The target is antibiotic biosynthesis monooxygenase from Brevibacterium senegalense.

Target sequence: MINVVAKFVVVSGSEQTFEDTISEFRGRYMADPGCLRFDLQKHAKAEGTYVLLESYESGDALRRHGESEDYKEFSARMKELLAQKPQVDIVRPVGEQV

Starting antibody Fv, numbered sequentially along each chain: VH: QVQLVQSGAEVKKPGSSVKVSCKASGGSISDYLISWVRQAPGQGLEWMGWIQPRMGLENYAQKFQGRVIITADESSNTAYMELNSLKSEDTAVYYCAKPMGSSDSGSDKRADHAMDIWGQGTMVTVSS VL: DIVLTQTPLSLPVSLGDQASISCRSSQSLVSEDGEVVFHWYLQKPGQSPKLLIYKASNRASGVPDRFSGSGSGTDFTLKISRVEAEDLGVYFCSQSEFLEPTTFGAGTKLELK

Modelled complex:
């Protein structure tokens, strides 16, 4: 299992459009059984800052996600909504976790 | 079909750096995982690392960690491999390559890791 | 890193011979998705490597059917039913998986006796 933590800083005033866009693409991504989690979180303190919690069953599932036409469209839309480049961390579970 | 065209041969002194370019045509560099592989004269193939520009991800072989920097420039549709602190052992042909299953019209959509498109190679000679 | 051991390192042949090249992996090459992440390349003199066989047994586009690959797990074989002059060069086995280091075998030189 591969987990991804992605941090987004949204252009002021674009927060609702960003949230709507994430929700739209979550529907498309979760149709792939290899995409186990795609959950948007709002930062508790930093205004306009979000964290996306993602899980994929394998590295190949993550690669398939990142190379999809849906991700290409998503990436293009995000460029207009984000104040900065996303910060992406790819992580693996430590030991057995359920 | 995608093609990868690399920069010309270079002669470098020990301790210097080299930056090899890999220009894509027939598709966008951001759509591909671009791998770099080198081959010393009379030797086998050695993987150095890759970049996937759209995902913002990079991966480097442990041997080259700290000496190699792989980047991409979407505006010029070009990937780059920079190798620092050159030694005579770095004399090699440097290849860029992309895996199968990258997006294109009518292609297999599976993410296969076999490298089906290779650049022509760039000879880098490190000598004093 | 996964070690790939090719045998033989040099394979002298006559044209028309059958040829067989082996590659053994230090660990299983079945990914978490159940895919076999093993491939064969040919490098002709003065040329870039060319993909021959992907996922152990699938011929790449334009590769003649005299080339066949087999194997699973740790032991893989490339066979050439009738060697032609254009088949001469160095054959490399490889394993490659996303987020993992890619490795190659040392190569097998197919050459005229």
């Amino acid at each position: 299992m591969i987990n991804v933590v992605a941090k987004f800083v949204v252009v002021s005033g674009s927060e609702q459009t960003f949230e709507d866009t994430i929700s739209e693409f979550r529907g498309r991504y979760m149709a792939d059984p290899g995409c186990l989690r795609f959950d948007l979180q709002k930062h508790a303190k930093a205004e306009g800052t979000y964290v996306l919690l993602e899980s994929y069953e394998s590295g190949d599932a993550l690669r398939r996600h990142g190379e999809s036409e849906d991700y290409k469209e998503f990436s293009a839309r995000m460029k207009e909504l984000l104040a900065q480049k996303p910060q992406v961390d790819i992580v693996r579970p430590v030991g057995e976790q359920v | 079909q995608v093609q990868l065209v690399q920069s010309g041969a270079e002669v470098k002194k020990p301790g210097s750096s080299v930056k090899v370019s890999c220009k894509a045509s027939g598709g966008s560099i951001s759509d591909y995982l671009i791998s770099w592989v080198r081959q010393a004269p009379g030797q086998g193939l050695e993987w150095m690392g890759w970049i996937q520009p759209r995902m913002g991800l990079e991966n480097y072989a442990q041997k080259f960690q700290g000496r190699v920097i792989i980047t991409a420039d979407e505006s010029s549709n070009t990937a780059y491999m920079e190798l620092n602190s050159l030694k005579s052992e770095d004399t090699a042909v440097y290849y860029c390559a992309k895996p199968m299953g990258s997006s294109d019209s009518g292609s297999d959509k599976r993410a296969d890791h076999a490298m089906d498109i290779w650049g022509q190679g760039t000879m880098v000679t490190v000598s004093s | 890193d996964i070690v790939l051991t090719q045998t033989p390192l040099s394979l002298p042949v006559s044209l028309g011979d059958q040829a067989s090249i082996s590659c053994r992996s230090s660990q299983s090459l079945v990914s978490e998705d159940g895919e076999v992440v093993f491939h064969w390349y040919l490098q002709k003199p003065g040329q870039s490597p060319k993909l021959l066989i992907y996922k152990a047994s699938n011929r790449a586009s334009g590769v003649p059917d005299r080339f066949s690959g087999s194997g699973s797990g740790t032991d893989f074989t490339l066979k050439i039913s009738r060697v032609e002059a254009e088949d001469l060069g160095v054959y490399f086995c490889s394993q490659s998986e996303f987020l993992e280091p890619t490795t190659f075998g040392a190569g097998t030189k197919l050459e005229l006796k």

All structures and outcomes here are computational predictions, untested by experiment.

How does heavy-chain Ala111His + heavy-chain His113Gln + light-chain Glu100Met compare with the starting antibody, the first parent sequence?

Result: Predicted binding is reduced, and the parent sequence stays. His111 hydrogen-bonds to target Asp60, but Gln113 gives up the histidine's hydrogen bonds to target Asp60 and Arg63, and packing around that arginine thins. Uncharged Met100 cannot keep the salt bridge to target Arg92. Together these losses probably outweigh the gain.

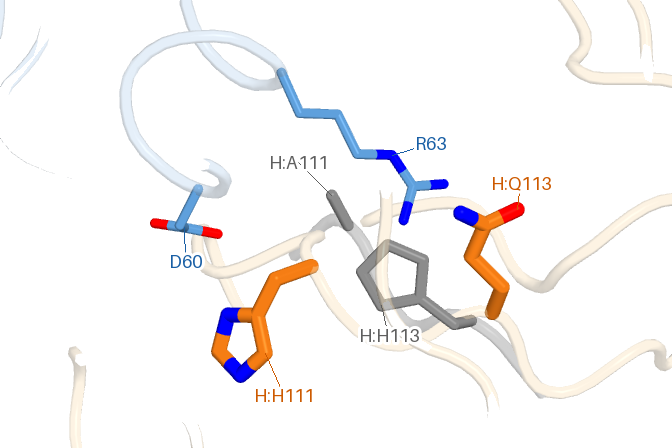
Heavy-chain Ala111His + His113Gln near target Asp60 and Arg63, with the old binder overlaid on the new pose: old side chains gray, new ones orange, target residues blue. Dashes in these pictures mark polar contacts in a single prediction; a bond that most other predictions lack is treated as absent in the text.

What does light-chain Phe98Asp do on its own?

Result: The modelled interface deteriorates sharply, and the substitution is dropped. In CDR-L3, Phe98 lies against Gly59, Leu62 and Arg63 of a target helix. The aspartate design cannot be placed reliably, so its contacts are unknown. A short, charged side chain is presumably a poor replacement for the ring's broad nonpolar face.

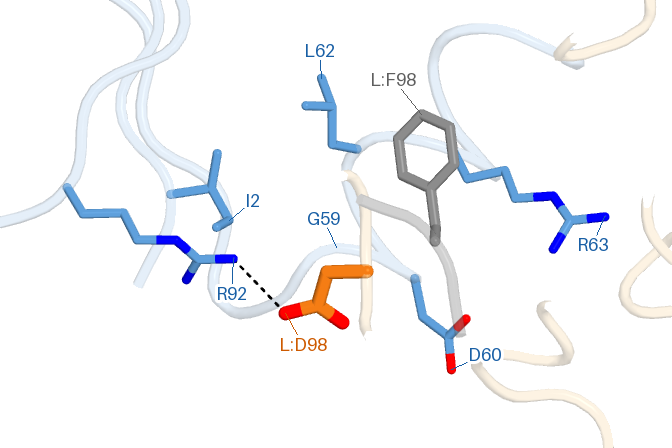
Light-chain Phe98Asp with target Gly59, Asp60, Leu62 and Arg63.

What follows from heavy-chain Arg54Ala + heavy-chain Met100Ile + light-chain Asp33Gly?

Result: This design is expected to be a weaker binder and is not kept. Ala54 makes a backbone hydrogen bond to target Tyr71 but lacks the arginine's packing against Tyr71 and Lys72. Gly33 loses the hydrogen bond to target Ser58, while Ile100, like the methionine, only grazes target Arg63. Trimming the contacting side chains is a plausible cause.

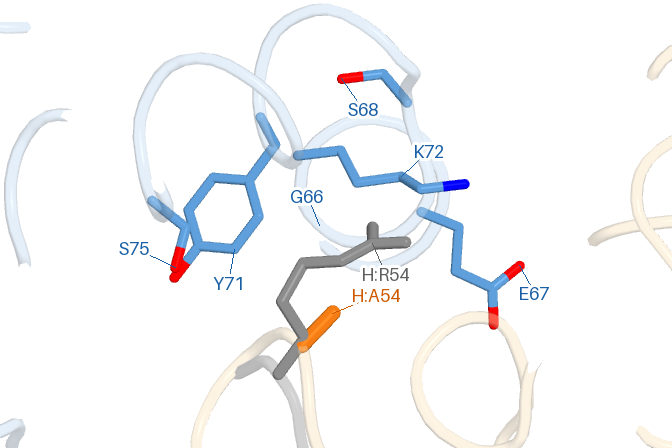
Heavy-chain Arg54Ala beside target Tyr71, Lys72 and Ser75.

How does heavy-chain Asp112Asn + heavy-chain His113Asn + light-chain Asp33Glu fare?

Result: Predicted binding is improved, and this becomes the parent sequence. The asparagines preserve the hydrogen bonds from CDR-H3 to target Asp60 and Arg63. Glu33 still bonds to target Ser58 and, being a methylene longer, reaches a salt bridge with target Arg64, although it lies near the target's acidic Asp32 and Glu57. Heavy-chain Arg54 also gains hydrogen bonds to the target backbone. The salt bridge may contribute, but no substitution is tested alone.

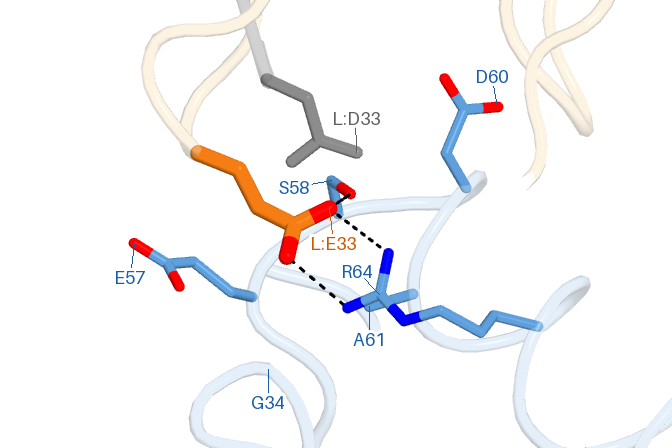
Light-chain Asp33Glu among target Glu57, Ser58, Asp60 and Arg64.

What is the effect of heavy-chain Gly56Tyr?

Result: The modelled interface improves, and Tyr56 joins the parent sequence. Glycine at this CDR-H2 position has no lasting target contact, whereas tyrosine rests against target Lys85, Pro86 and Val88. Its neighbours Arg54 and Leu57 add packing against target Ser75 and Val88, respectively. Covering this largely nonpolar patch seems to more than repay some hydrogen bonds lost elsewhere.

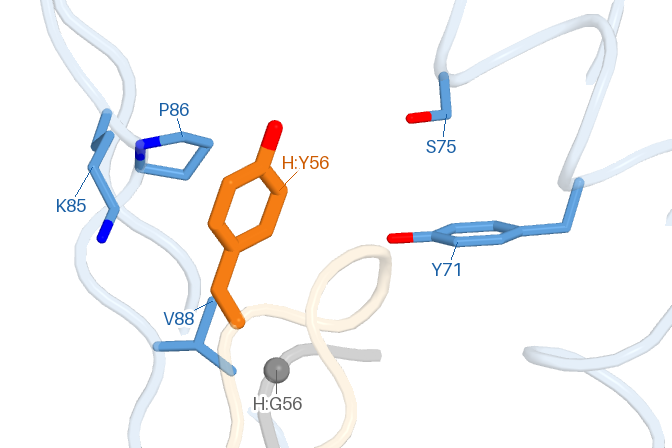
Heavy-chain Gly56Tyr with target Lys85, Pro86 and Val88.

What happens with heavy-chain Asp31Ser + heavy-chain Gly101Ile + light-chain Phe98Glu?

Result: Predicted binding is greatly reduced, so the parent sequence stands. Glu98 touches target Gly59 but loses the ring's contacts with Leu62 and Arg63. Ser31 gives up a salt bridge to target Lys72, and Ile101 finds no steady partner. The outcome echoes light-chain Phe98Asp, suggesting that an acid is ill suited to this packing site near target Asp60.

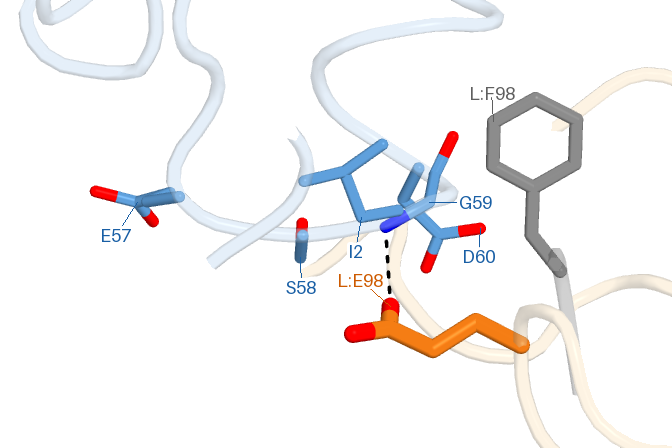
Light-chain Phe98Glu near target Gly59 and Asp60, with the old binder overlaid on the new pose.

How does the antibody respond to heavy-chain Gly101Asn + light-chain Ser31Tyr + light-chain Glu32Lys?

Result: A weaker binder is expected, and the design is set aside. In CDR-L1, Tyr31 loses the serine's hydrogen bond to target Asp60, Lys32 leaves target Ser58, and neighbouring Glu33 loses its links to target Ser58 and Arg64. Asn101 remains as marginal as the glycine, so disruption of the light-chain loop is the likelier explanation.

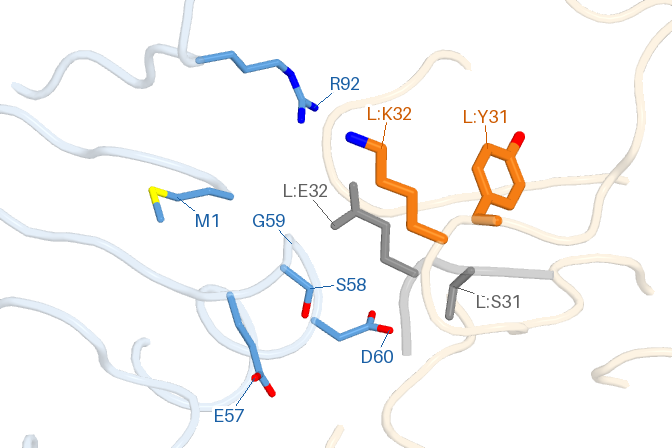
Light-chain Ser31Tyr + Glu32Lys near target Glu57, Ser58 and Asp60.

What does heavy-chain Asp31Ser do by itself?

Result: Predicted binding is essentially unchanged, and the parent sequence keeps Asp31. The salt bridge to target Lys72 disappears at no evident cost, perhaps because water solvates the separated charges about as well. This suggests that the large loss in the earlier design containing Asp31Ser comes mainly from its other substitutions.

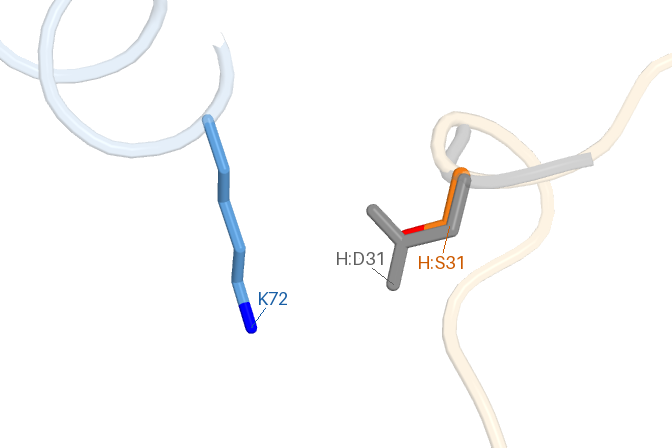
Heavy-chain Asp31Ser and target Lys72.

How does light-chain Glu35Tyr compare with the parent sequence?

Result: The modelled interface is about as good as before, and the substitution is not adopted. Glu35 has no stable target contact, while Tyr35 packs against target Asp60 and hydrogen-bonds to it. Light-chain Ser31 loses its own bond to that aspartate, so one partner may simply replace another.

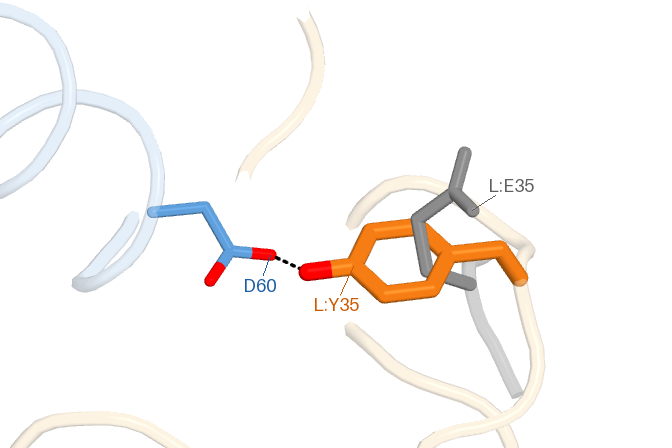
Light-chain Glu35Tyr and target Asp60.

What comes of heavy-chain Tyr56Thr + heavy-chain Ser102Trp + light-chain Glu35Gln?

Result: The modelled interface deteriorates, and none of these is retained. Thr56 only brushes target Pro86 and Val88, apparently too short to cover the tyrosine's patch. Trp102 trades the serine's hydrogen bonds to target Glu67 for packing against target Arg64, and Gln35 stays out of contact. Either heavy-chain substitution could account for the decline.

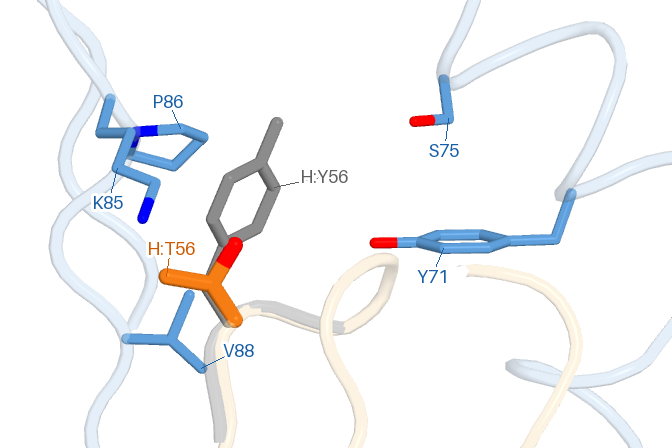
Heavy-chain Tyr56Thr beside target Lys85, Pro86 and Val88.

What is predicted for heavy-chain Leu33Ile + heavy-chain Leu57Ile + heavy-chain Asp108Lys?

Result: The design is expected to be a stronger binder and becomes the parent sequence. Ile33 in CDR-H1 packs against target Arg63, a contact the leucine lacks, and Ile57 maintains the packing against target Val88 and Ile90. Neither aspartate nor lysine at position 108 holds a target contact. The added packing may help, but the contacts cannot show whether the charge reversal also matters.

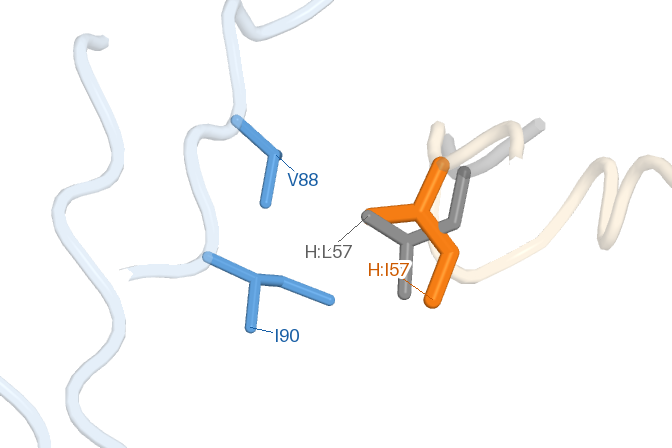
Heavy-chain Leu57Ile with target Val88 and Ile90.

How does heavy-chain Ala111Pro + light-chain Glu32Arg + light-chain Phe98Val perform?

Result: Predicted binding is reduced, leaving the parent sequence in place. Val98 keeps contact with target Gly59 and Arg63 but falls short of Leu62, and Arg32 loses the glutamate's packing against target Ser58. Pro111 adds contact with target Arg63, evidently without making up the difference. The decline is milder than with an acid at light-chain position 98, consistent with valine doing part of the ring's job.

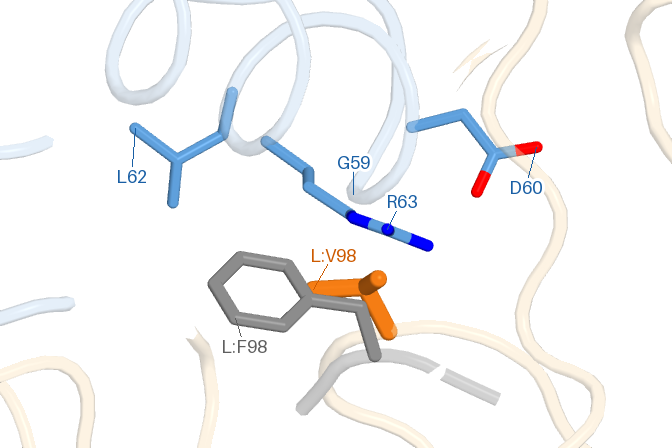
Light-chain Phe98Val with target Gly59, Leu62 and Arg63.

What is the outcome of heavy-chain Ile33Gln + heavy-chain Gly101Tyr + light-chain Leu99Gln?

Result: A much weaker binder is predicted, and the design is discarded. Gln99 hydrogen-bonds to target Arg92 but abandons the leucine's packing against target Ile2 and Ile90. Gln33 loses contact with target Arg63, while Tyr101 settles against target Glu67. The new contacts seem a poor exchange for the nonpolar packing that the glutamines give up.

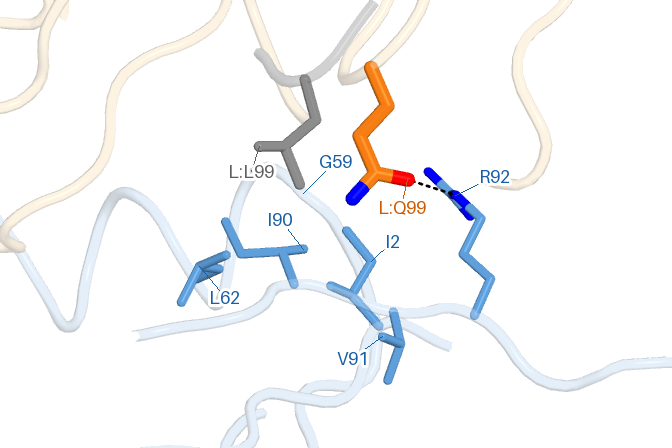
Light-chain Leu99Gln near target Ile2, Ile90 and Arg92.

What does heavy-chain Tyr56His do?

Result: Expected binding stays about level, and Tyr56 remains in the parent sequence. Histidine still lies against target Lys85 and Pro86, though it no longer packs against Val88. A smaller flat ring therefore appears sufficient here, and the tyrosine hydroxyl seems dispensable.

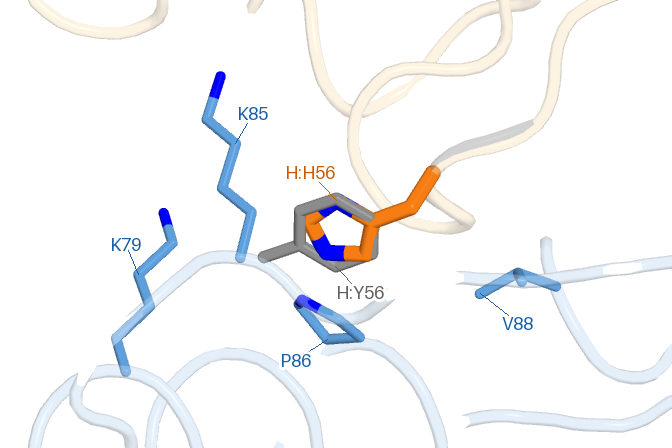
Heavy-chain Tyr56His beside target Lys85, Pro86 and Val88.

Where does heavy-chain Tyr56Thr + heavy-chain Asn113Gln + light-chain Leu99Asn stand against the parent sequence?

Result: The modelled interface deteriorates severely, and nothing is carried forward. Thr56 again loses the ring's packing, Gln113 loses the hydrogen bond to target Arg63, and Asn99 touches target Ile90 but no longer Ile2. Heavy-chain Arg54 also loses its backbone bond to target Tyr71. Damage at several separate sites probably explains the size of the drop.

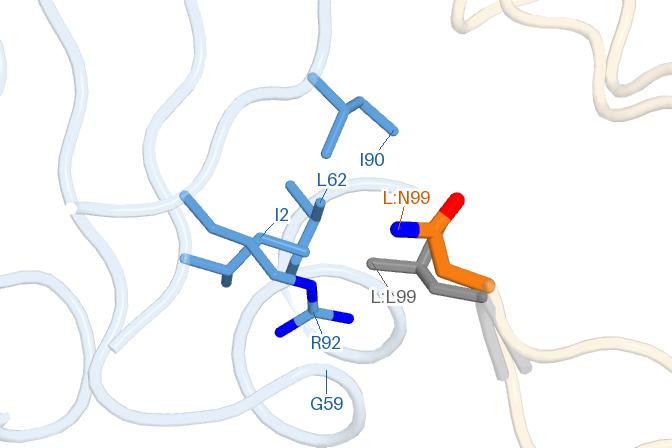
Light-chain Leu99Asn with target Ile2, Leu62 and Ile90.

What follows from heavy-chain Tyr56Gly + heavy-chain Pro99Ile + light-chain Glu33Asp?

Result: Predicted binding is reduced, and the parent sequence is kept. Gly56 leaves target Lys85 and Pro86 uncovered, and Ile99 only skims target Arg63, against which the proline packs. Asp33 keeps the hydrogen bond to target Ser58 but loses the salt bridge to Arg64. The reversions at positions 56 and 33 remove contacts that accompany earlier gains, which fits the decline.

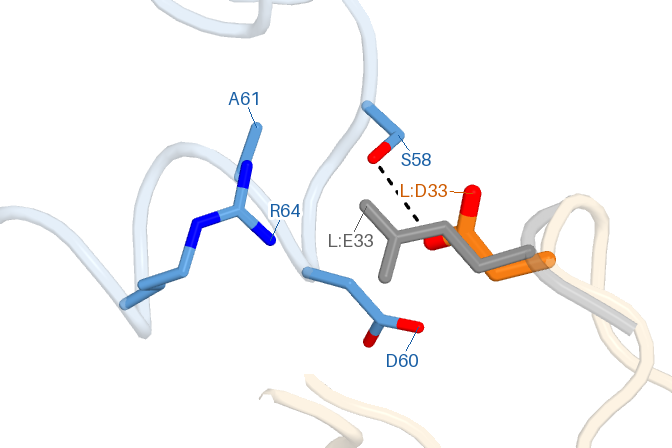
Light-chain Glu33Asp among target Ser58, Asp60 and Arg64.

The best design overall carries heavy-chain Leu33Ile + Gly56Tyr + Leu57Ile + Asp108Lys + Asp112Asn + His113Asn, together with light-chain Asp33Glu. It is expected to be a much stronger binder than the starting antibody, and its interface is modelled with confidence.

Final sequence: VH: QVQLVQSGAEVKKPGSSVKVSCKASGGSISDYIISWVRQAPGQGLEWMGWIQPRMYIENYAQKFQGRVIITADESSNTAYMELNSLKSEDTAVYYCAKPMGSSDSGSKKRANNAMDIWGQGTMVTVSS VL: DIVLTQTPLSLPVSLGDQASISCRSSQSLVSEEGEVVFHWYLQKPGQSPKLLIYKASNRASGVPDRFSGSGSGTDFTLKISRVEAEDLGVYFCSQSEFLEPTTFGAGTKLELK

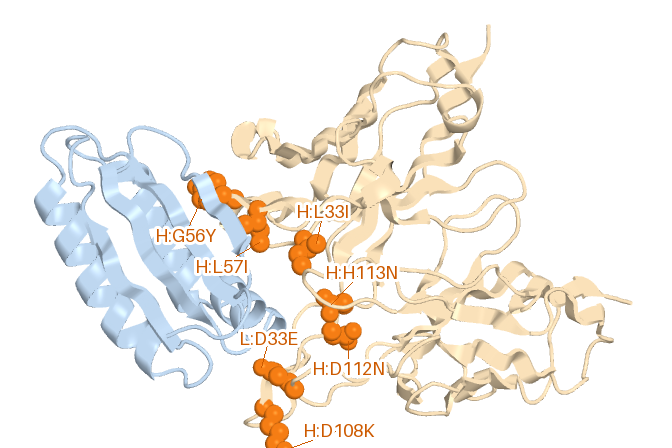
The whole final complex, with the target pale blue, the binder pale orange and side chains that differ from the start as orange spheres.

Against this target, the predictions favor aromatic and aliphatic packing supported by polar contacts of suitable reach. Light-chain position 98 does best with phenylalanine against target Gly59, Leu62 and Arg63, and light-chain position 99 appears to need a nonpolar side chain such as leucine against target Ile2 and Ile90. Heavy-chain position 56 favors a ring, tyrosine or histidine, over target Lys85 and Pro86, with an aliphatic neighbour at position 57 against target Val88 and Ile90.

Support for the surrounding contacts comes from combined substitutions and is less certain. The favored designs enclose target Arg63 with heavy-chain Ile33, Pro99, Asn112 and Asn113, reach target Arg64 with light-chain Glu33, and lay heavy-chain Arg54 along target Tyr71 and Lys72. Serines at light-chain position 31 and heavy-chain position 102 hydrogen-bond to target Asp60 and Glu67, respectively.

The predictions disfavor acids at light-chain position 98, polar amides at light-chain position 99, small residues at heavy-chain position 56 and glutamine at heavy-chain position 113. They give little weight to the salt bridge from heavy-chain Asp31, or to a new hydrogen bond that merely replaces an existing one.